The starting design was a 69-residue minibinder with two helices, modelled against an AhpC/TSA antioxidant enzyme domain-containing protein from Synechococcales. All structures here were computed, and every change in binding is a prediction rather than a measurement.

Target: MGAGRRRLVVLLGQLGDFDSLEYAQSLAAALPRLEAAGIGLLAIAIGTDTGAERFCRYTGLPRSCLQVDAAPELHRQLGLYAGLQTPLGPWPALLLMCAGIGSPGTLAEVLRGYSGDRQAPPRLEMPLFNLVGRGYQRPFELATVRLRNMVEVLGRWRTYVPRDDHLTQRGGTFILNADDTLLYSHRDAGILGFSATMARPLSFLEPYLGTSQAGPLRD

Starting design: NYYEYLLIMYLKMFLIILEFVLYRENNDGDDDDDEEGERYFGEQGQELLDEHDEFYEEHRDEYDEYYDQ

A model of the two together, with the target as the first chain:
Amino acid sequence: MGAGRRRLVVLLGQLGDFDSLEYAQSLAAALPRLEAAGIGLLAIAIGTDTGAERFCRYTGLPRSCLQVDAAPELHRQLGLYAGLQTPLGPWPALLLMCAGIGSPGTLAEVLRGYSGDRQAPPRLEMPLFNLVGRGYQRPFELATVRLRNMVEVLGRWRTYVPRDDHLTQRGGTFILNADDTLLYSHRDAGILGFSATMARPLSFLEPYLGTSQAGPLRD
Amino acid sequence: NYYEYLLIMYLKMFLIILEFVLYRENNDGDDDDDEEGERYFGEQGQELLDEHDEFYEEHRDEYDEYYDQ
């Protein structure tokens, strides 16, 4: 990833954050389309190299696309939301955010997932591995994705989250032009908020997938 | 119905996460306790996922008819 081409830069939370796994799964599925459009992908997460290796094997995100930092210094410099802070510590803060406290949008996304979303793509397909799927649209499909991620993390917690002091740190998504000007930004407001449009979390890419002067092209 | 099952599934998921949090808050970071905890909570999560998959497979036709109309 370097200057001279457009880049999608994604700051994830810690590797064991369920949002990180879900977002990375979507990004991995979209990578061929990003490559075809000449857009480089760089993801930056909080964790260790050992955790990054496991994370990439599980999510399908290539290891070359992921950098890990031990602490959220870049997140802080970019002004990304550190999450709810409480004197009770990071675990109670995380639980409160899961309940919607200090985490705008979280409960709305939970309700969307519980109710289903008929306006989203109707089904997950499992074709041979070249089809990018974004459909968490039916209640059972979305629940399956999130349950699998929970099992992966809770069974390997020390690998994914070696320290507890950054549990609530939120991420952000940025697109930089070849000359480093900012084309797009989204700062996660809360849990389950890694996209402004969680029903179609990668829809923000549509204007950039293609080479049109007049607007976004499909490809 | 299917929403009743999903509500129970999400409640069980939350309870597993809550139990895990309480386990972490009461654990002093002993390596043996961490390894045993990972096995336990991994198994708890997998059990719920298996139950979820079984329910879907048993009721797939009814669910697809109800939801997709």
């Amino acid at each position: 990833m370097g200057a001279g081409r457009r880049r999608l830069v994604v700051l994830l939370g810690q590797l064991g954050d369920f949002d990180s796994l879900e977002y990375a799964q979507s990004l991995a599925a979209a990578l061929p389309r990003l490559e075809a459009a000449g857009i480089g992908l760089l993801a930056i997460a909080i964790g260790t190299d050992t955790g990054a290796e496991r994370f990439c094997r599980y999510t399908g995100l290539p290891r070359s696309c992921l950098q890990v930092d031990a602490a959220p210094e870049l997140h802080r410099q970019l002004g990304l939301y550190a999450g709810l802070q409480t004197p009770l510590g990071p675990w109670p803060a995380l639980l409160l955010m899961c309940a919607g406290i200090g985490s705008p949008g979280t409960l709305a996304e939970v309700l969307r997932g519980y109710s289903g979303d008929r306006q989203a793509p109707p089904r997950l397909e499992m074709p041979l591995f070249n089809l990018v799927g974004r459909g968490y649209q039916r209640p059972f499909e979305l629940a399956t994705v999130r349950l699998r991620n929970m099992v992966e993390v809770l069974g390997r917690w020390r690998t994914y989250v070696p320290r507890d002091d950054h549990l609530t740190q939120r991420g952000g998504t940025f697109i930089l032009n070849a000359d480093d000007t900012l084309l797009y930004s989204h700062r996660d407001a809360g849990i389950l908020g890694f996209s402004a449009t969680m029903a179609r979390p990668l829809s923000f890419l549509e204007p950039y997938l293609g080479t049109s002067q007049a607007g976004p092209l499909r490809d | 119905n299917y929403y009743e099952y999903l509500l129970i599934m999400y409640l069980k998921m939350f309870l597993i996460i809550l139990e895990f949090v309480l386990y972490r808050e009461n654990n002093d970071g002993d390596d043996d306790d961490d390894e045993e905890g990972e096995r336990y909570f991994g198994e708890q999560g997998q059990e719920l996922l298996d139950e979820h998959d079984e329910f879907y497979e048993e009721h797939r036709d009814e669910y697809d008819e109800y939801y997709d109309q």

The binder's first helix laid mostly hydrophobic side chains along the target's Tyr114, Met150 and Trp91. Its second helix added polar contacts: Glu38 paired with target Arg158, His52 hydrogen-bonded to target Thr144 and the Phe140 backbone, and Asp64 and Asp68 paired with target Arg138. Each round mutated the binder and was compared with the template, the best design up to that point.

Round 1, G42Y+H52D+D64E+D68E, was predicted to diminish binding sharply. Tyr42 reached the target's Val151, but neither longer acid kept the salt bridge to Arg138. Asp52 still bonded to Thr144, yet lacked the histidine ring's contacts with Phe140, Ala143 and Leu147 and its backbone hydrogen bond. Either set of losses could have contributed.

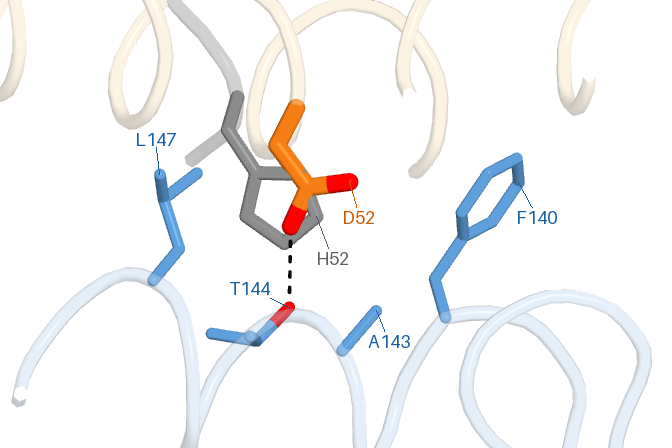
H52D near target Phe140, Ala143, Thr144 and Leu147, with the old side chain gray, the new one orange and target residues blue. In every panel, a dashed line is a polar contact in that particular model; only those that persist from model to model count as bonds in the text.

In round 2, G42S+H52R+D53E+F55Y was expected to reduce affinity greatly. Arg52 retained the hydrogen bond to target Thr144 but lost the one to the Phe140 backbone, and Tyr55 let go of Phe140. Ser42 and Glu53 offered little contact. A bond to Thr144 alone seemed a poor substitute for the histidine's fit.

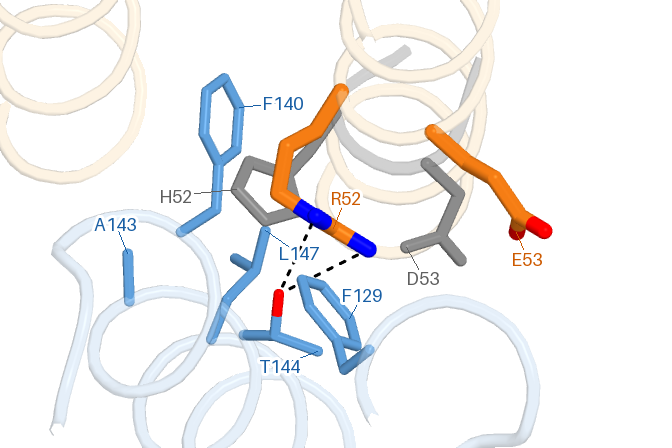
H52R and D53E with target Phe129, Phe140, Ala143, Thr144 and Leu147.

Y3F+R24Q+F41L+D53N, in round 3, was also predicted to diminish binding severely. Without its hydroxyl, residue 3 lost its hold on target Tyr114 and Ser115. Neutral Gln24 gave up the Asp164 salt bridge and only grazed Trp91 and Trp157. Leu41 lost a faint contact with Leu154, while Asn53 merely brushed Thr144.

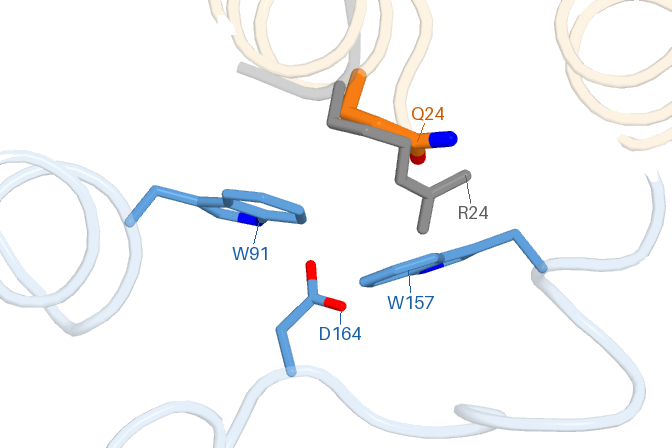
R24Q with target Trp91, Trp157 and Asp164.

Round 4, L7I+L18S+E25M+Y66E, was expected to enhance affinity, and this design became the template. Met25 lay against target Trp91 and Pro92 as the glutamate had, and an uncharged, greasy chain plausibly suited those rings better. Ile7 stayed on Tyr114, Ser18 settled against Leu95, and Glu66 made a backbone hydrogen bond with Arg118. Elsewhere, binder Phe14 gained contact with target Cys98, while Arg24 lost its salt bridge. No single mutation could be credited.

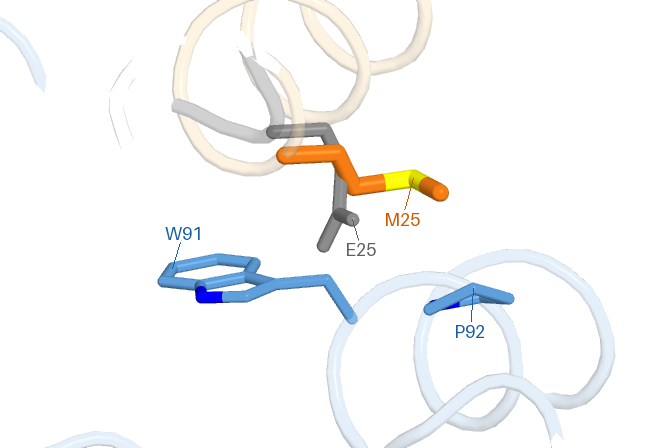
E25M with target Trp91 and Pro92.

Round 5, M13L+R24K+L48N+Y63I, left predicted binding about the same, so the template stayed. Leu13 still met target Leu147 and Met150, and Lys24 lay along both tryptophans as arginine had. Asn48 drew back from Leu147, and Ile63 kept only Pro139, losing the tyrosine's hydrogen bonds. New contacts from binder Tyr10 to target Cys98 and Val110 may have compensated.

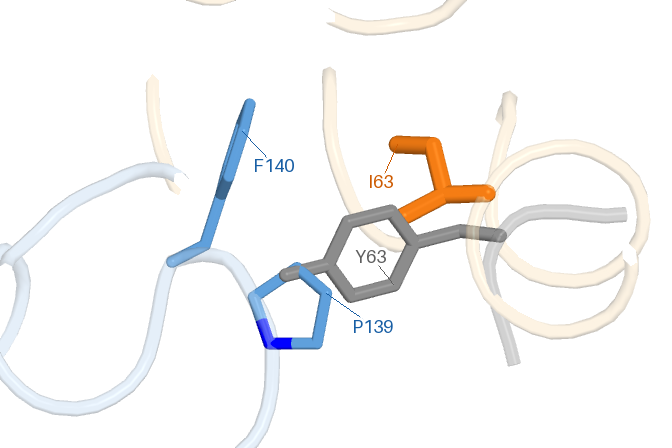
Y63I with target Pro139 and Phe140, the old binder laid onto the new pose.

A large drop in affinity was expected for round 6, R24M+G37M+H52I+Y63V. Met24 preserved the contacts with the target's tryptophans, but Met37 and Val63 found no steady partner. Ile52, whose side chain cannot hydrogen-bond, only skimmed Leu147, and the binder shifted. Because the Tyr63 bonds had been expendable in round 5, losing His52 was the likelier cause.

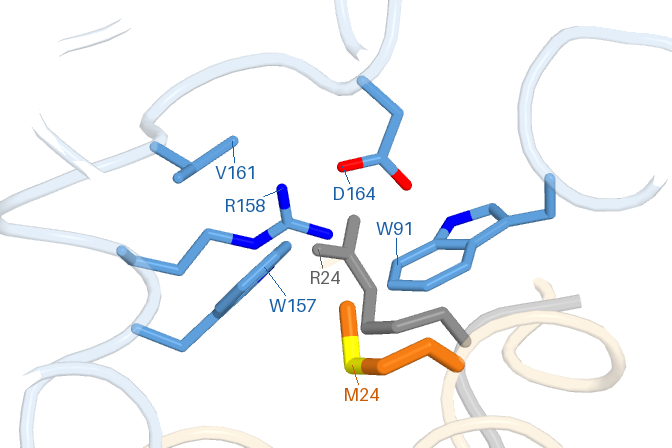
R24M with target Trp91, Trp157, Arg158, Val161 and Asp164.

Y10M+L49M was predicted to diminish binding in round 7. Met10 kept target Tyr114 and traded Ala143 for Val110, while Met49 touched Leu147 and Arg148 just as leucine had. Binder Tyr3 and Ile7 slipped off Tyr114. Flexible methionines may have supported the interface less well than a ring and a branched chain.

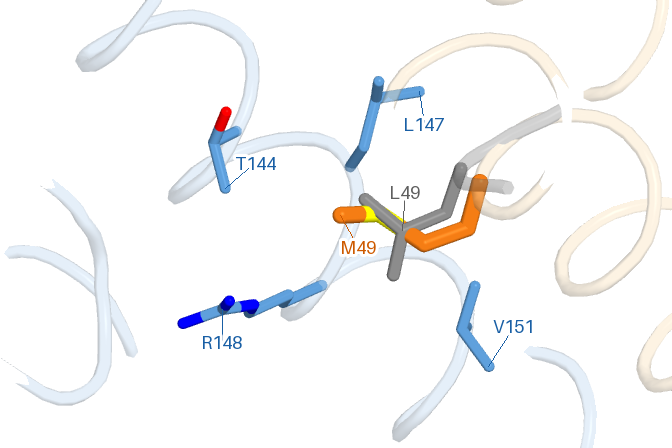
L49M with target Thr144, Leu147, Arg148 and Val151.

Round 8, M13Y+V21A+L49M+F55W, was likewise expected to reduce affinity. Tyr13 exchanged target Arg146 for Phe18, and Ala21, Met49 and Trp55 all kept their predecessors' partners. The contacts offered no clear explanation, although L49M was common to this round and the previous one.

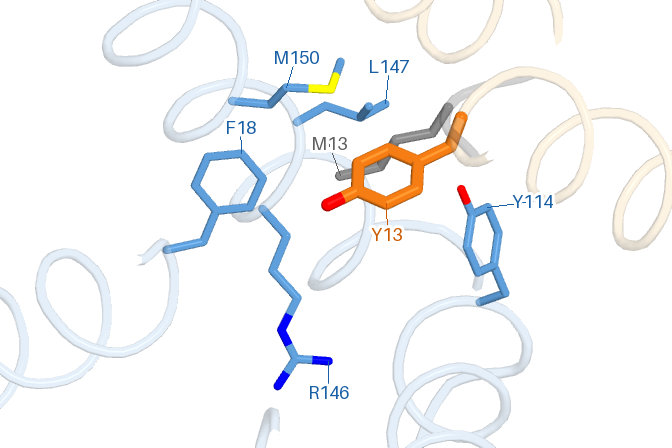
M13Y with target Phe18, Tyr114, Arg146, Leu147 and Met150.

For round 9, G45L+Y63H+E66Y+Y67K, the prediction was again diminished binding. Leu45 gained contact with target Met150, Val151 and Leu154, and Tyr66 rested against Arg118. However, the binder moved, and His63 and Lys67 left Pro139 for the loop around Tyr136. The lysine's positive charge now lay by target Arg118 and Arg134, probably an unfavorable setting.

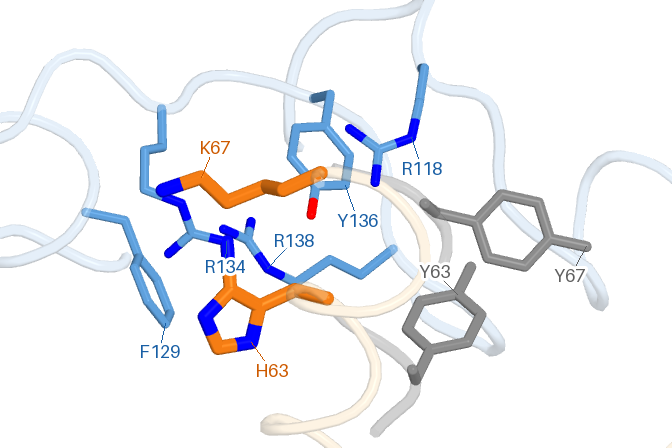
Y63H and Y67K with target Arg118, Phe129, Arg134, Tyr136 and Arg138, the old binder laid onto the new pose.

In round 10, F41V+E66G was expected to reduce affinity markedly. Val41 still touched target Leu154, though with far less hydrophobic surface than phenylalanine offers. Gly66 lost the backbone hydrogen bond to Arg118. Both new residues also favor helices less, so a looser second helix may have contributed.

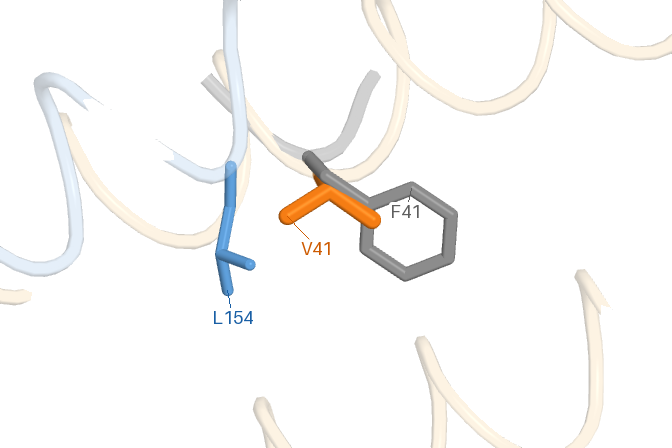
F41V with target Leu154.

Round 11, L6F+I7L+H52Y+Q69R, was predicted to diminish binding steeply. Tyr52 kept none of the histidine's contacts, perhaps because the larger ring could not fit beside target Thr144. The binder shifted, leaving Phe6 and Leu7 against Phe140 and Arg69 without a steady partner.

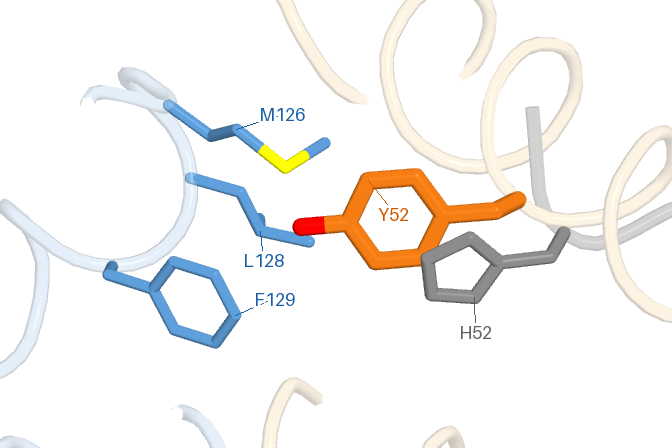
H52Y with target Met126, Leu128 and Phe129, the old binder laid onto the new pose.

Essentially no change in affinity was expected from Y23M+M25I in round 12, and neither mutation was kept. Met23 made closer contact with target Trp157, and Ile25 took over methionine's place on Trp91 and Pro92. This patch appeared to accept more than one hydrophobic shape.

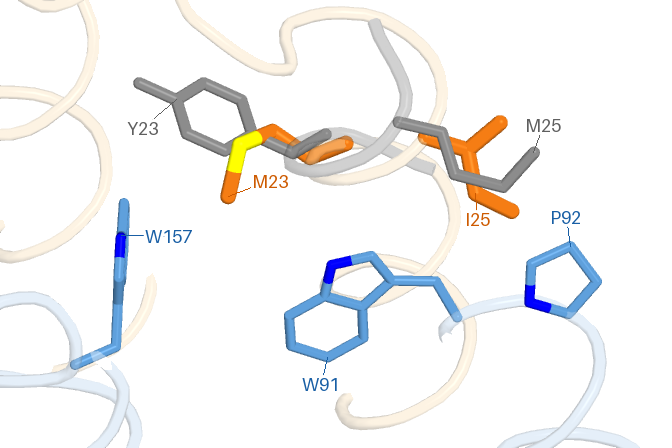
M25I and Y23M with target Trp91, Pro92 and Trp157.

Round 13, F41L+Y56V, brought a large predicted loss of binding. Leu41 no longer held target Leu154, and Val56 still touched Phe140 but had no ring to set against it. As in rounds 3 and 10, a steep decline accompanied the removal of Phe41, suggesting that its bulk mattered.

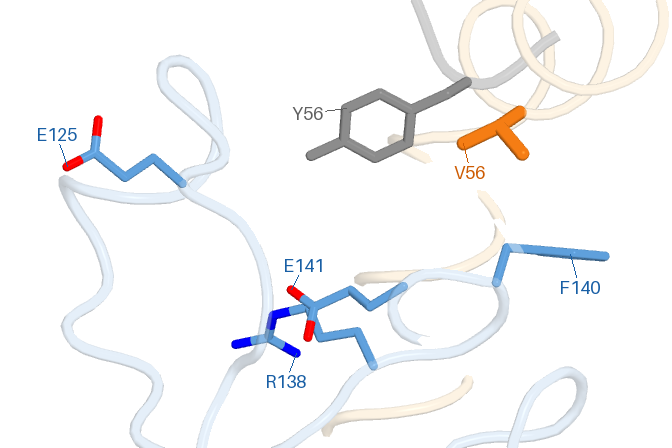
Y56V with target Glu125, Arg138, Phe140 and Glu141.

H52V+E66D, in round 14, was expected to reduce affinity drastically. Val52 made neither of the histidine's hydrogen bonds and only brushed target Thr144 and Leu147, while Asp66 lost its hold on Arg118. A new salt bridge from binder Asp53 to target Arg148 did not make up the difference.

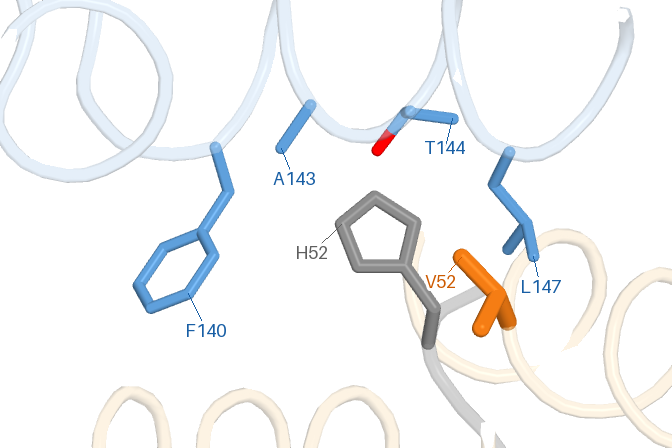
H52V with target Phe140, Ala143, Thr144 and Leu147.

In round 15, M25I+E35D+Y63W+E66D was predicted to diminish binding. Ile25 kept its partners, but the shorter Asp35 and Asp66 had little or no contact with target Arg158 and Arg118, respectively. Trp63 covered Pro139 and Phe140 without the tyrosine's hydrogen bonds. The milder decline here, also with E66D, pointed to H52V as the main cost in round 14.

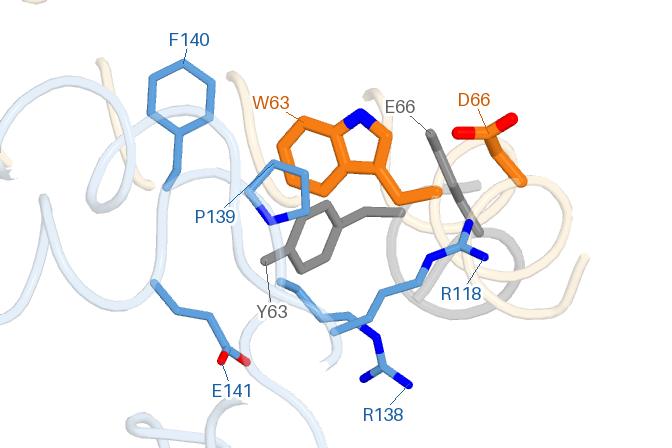
Y63W and E66D with target Arg118, Arg138, Pro139, Phe140 and Glu141.

Round 16, Y2F+L6F, was predicted to boost binding and became the template. Phe6 added target Tyr114 to the leucine's contacts with Pro139 and Phe140, whereas Phe2 lost touch with Phe140. An aromatic ring spanning this ring-rich patch was the likelier source of the gain. L6F had also appeared in round 11, where losing His52 may have masked any benefit.

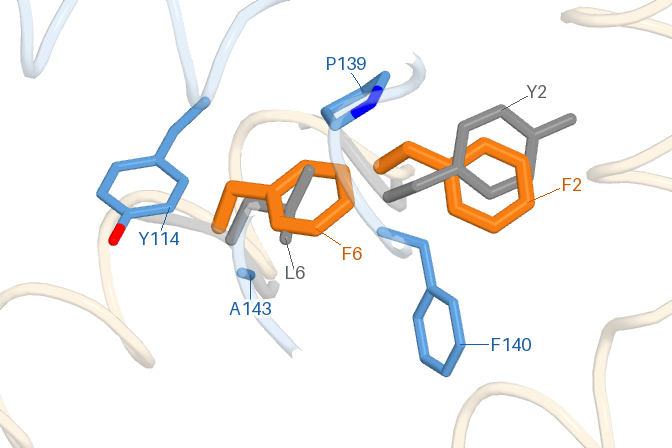
L6F and Y2F with target Tyr114, Pro139, Phe140 and Ala143.

That design was the best overall. It carried Y2F+L6F+L7I+L18S+E25M+Y66E, had a confidently modelled interface, and was expected to enhance affinity greatly over the start.

Final design: NFYEYFIIMYLKMFLIISEFVLYRMNNDGDDDDDEEGERYFGEQGQELLDEHDEFYEEHRDEYDEEYDQ

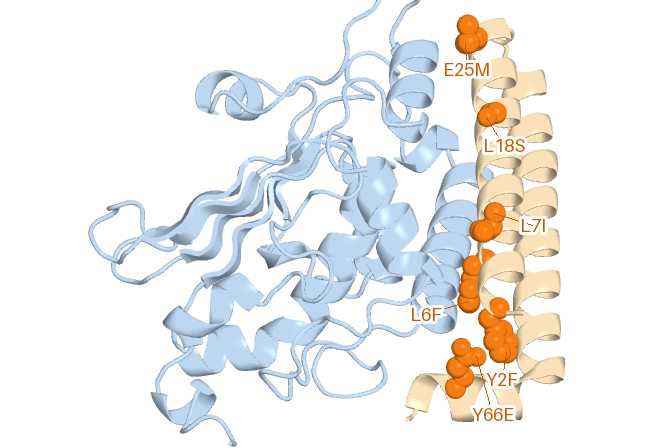
The final complex, with the target pale blue, the binder pale orange and side chains that differ from the start as orange spheres.

For this target, the predictions favored a hydrophobic first helix: an aromatic ring at binder position 6 against target Tyr114, Pro139 and Phe140, tyrosine at 10, nonpolar chains at 13, 16 and 17 over Met150, and methionine or isoleucine at 25 beside Trp91. Position 24 appeared to accept arginine or lysine along the target's tryptophans.

On the second helix, they favored histidine at 52, combining a compact ring with hydrogen bonds to target Thr144 and the Phe140 backbone, and phenylalanine at 41 against Leu154. The best design also kept Tyr56 and Tyr63 on Phe140 and met the target's arginines with acids: Glu38 for Arg158, Asp64 and Asp68 for Arg138, and Glu66, by then in a salt bridge, for Arg118. Although mutations were always tried in combination, the predictions argued most consistently against replacing His52 or shrinking Phe41, and more tentatively against changing the length of those acids or placing a positive charge near the target's arginine-rich loop.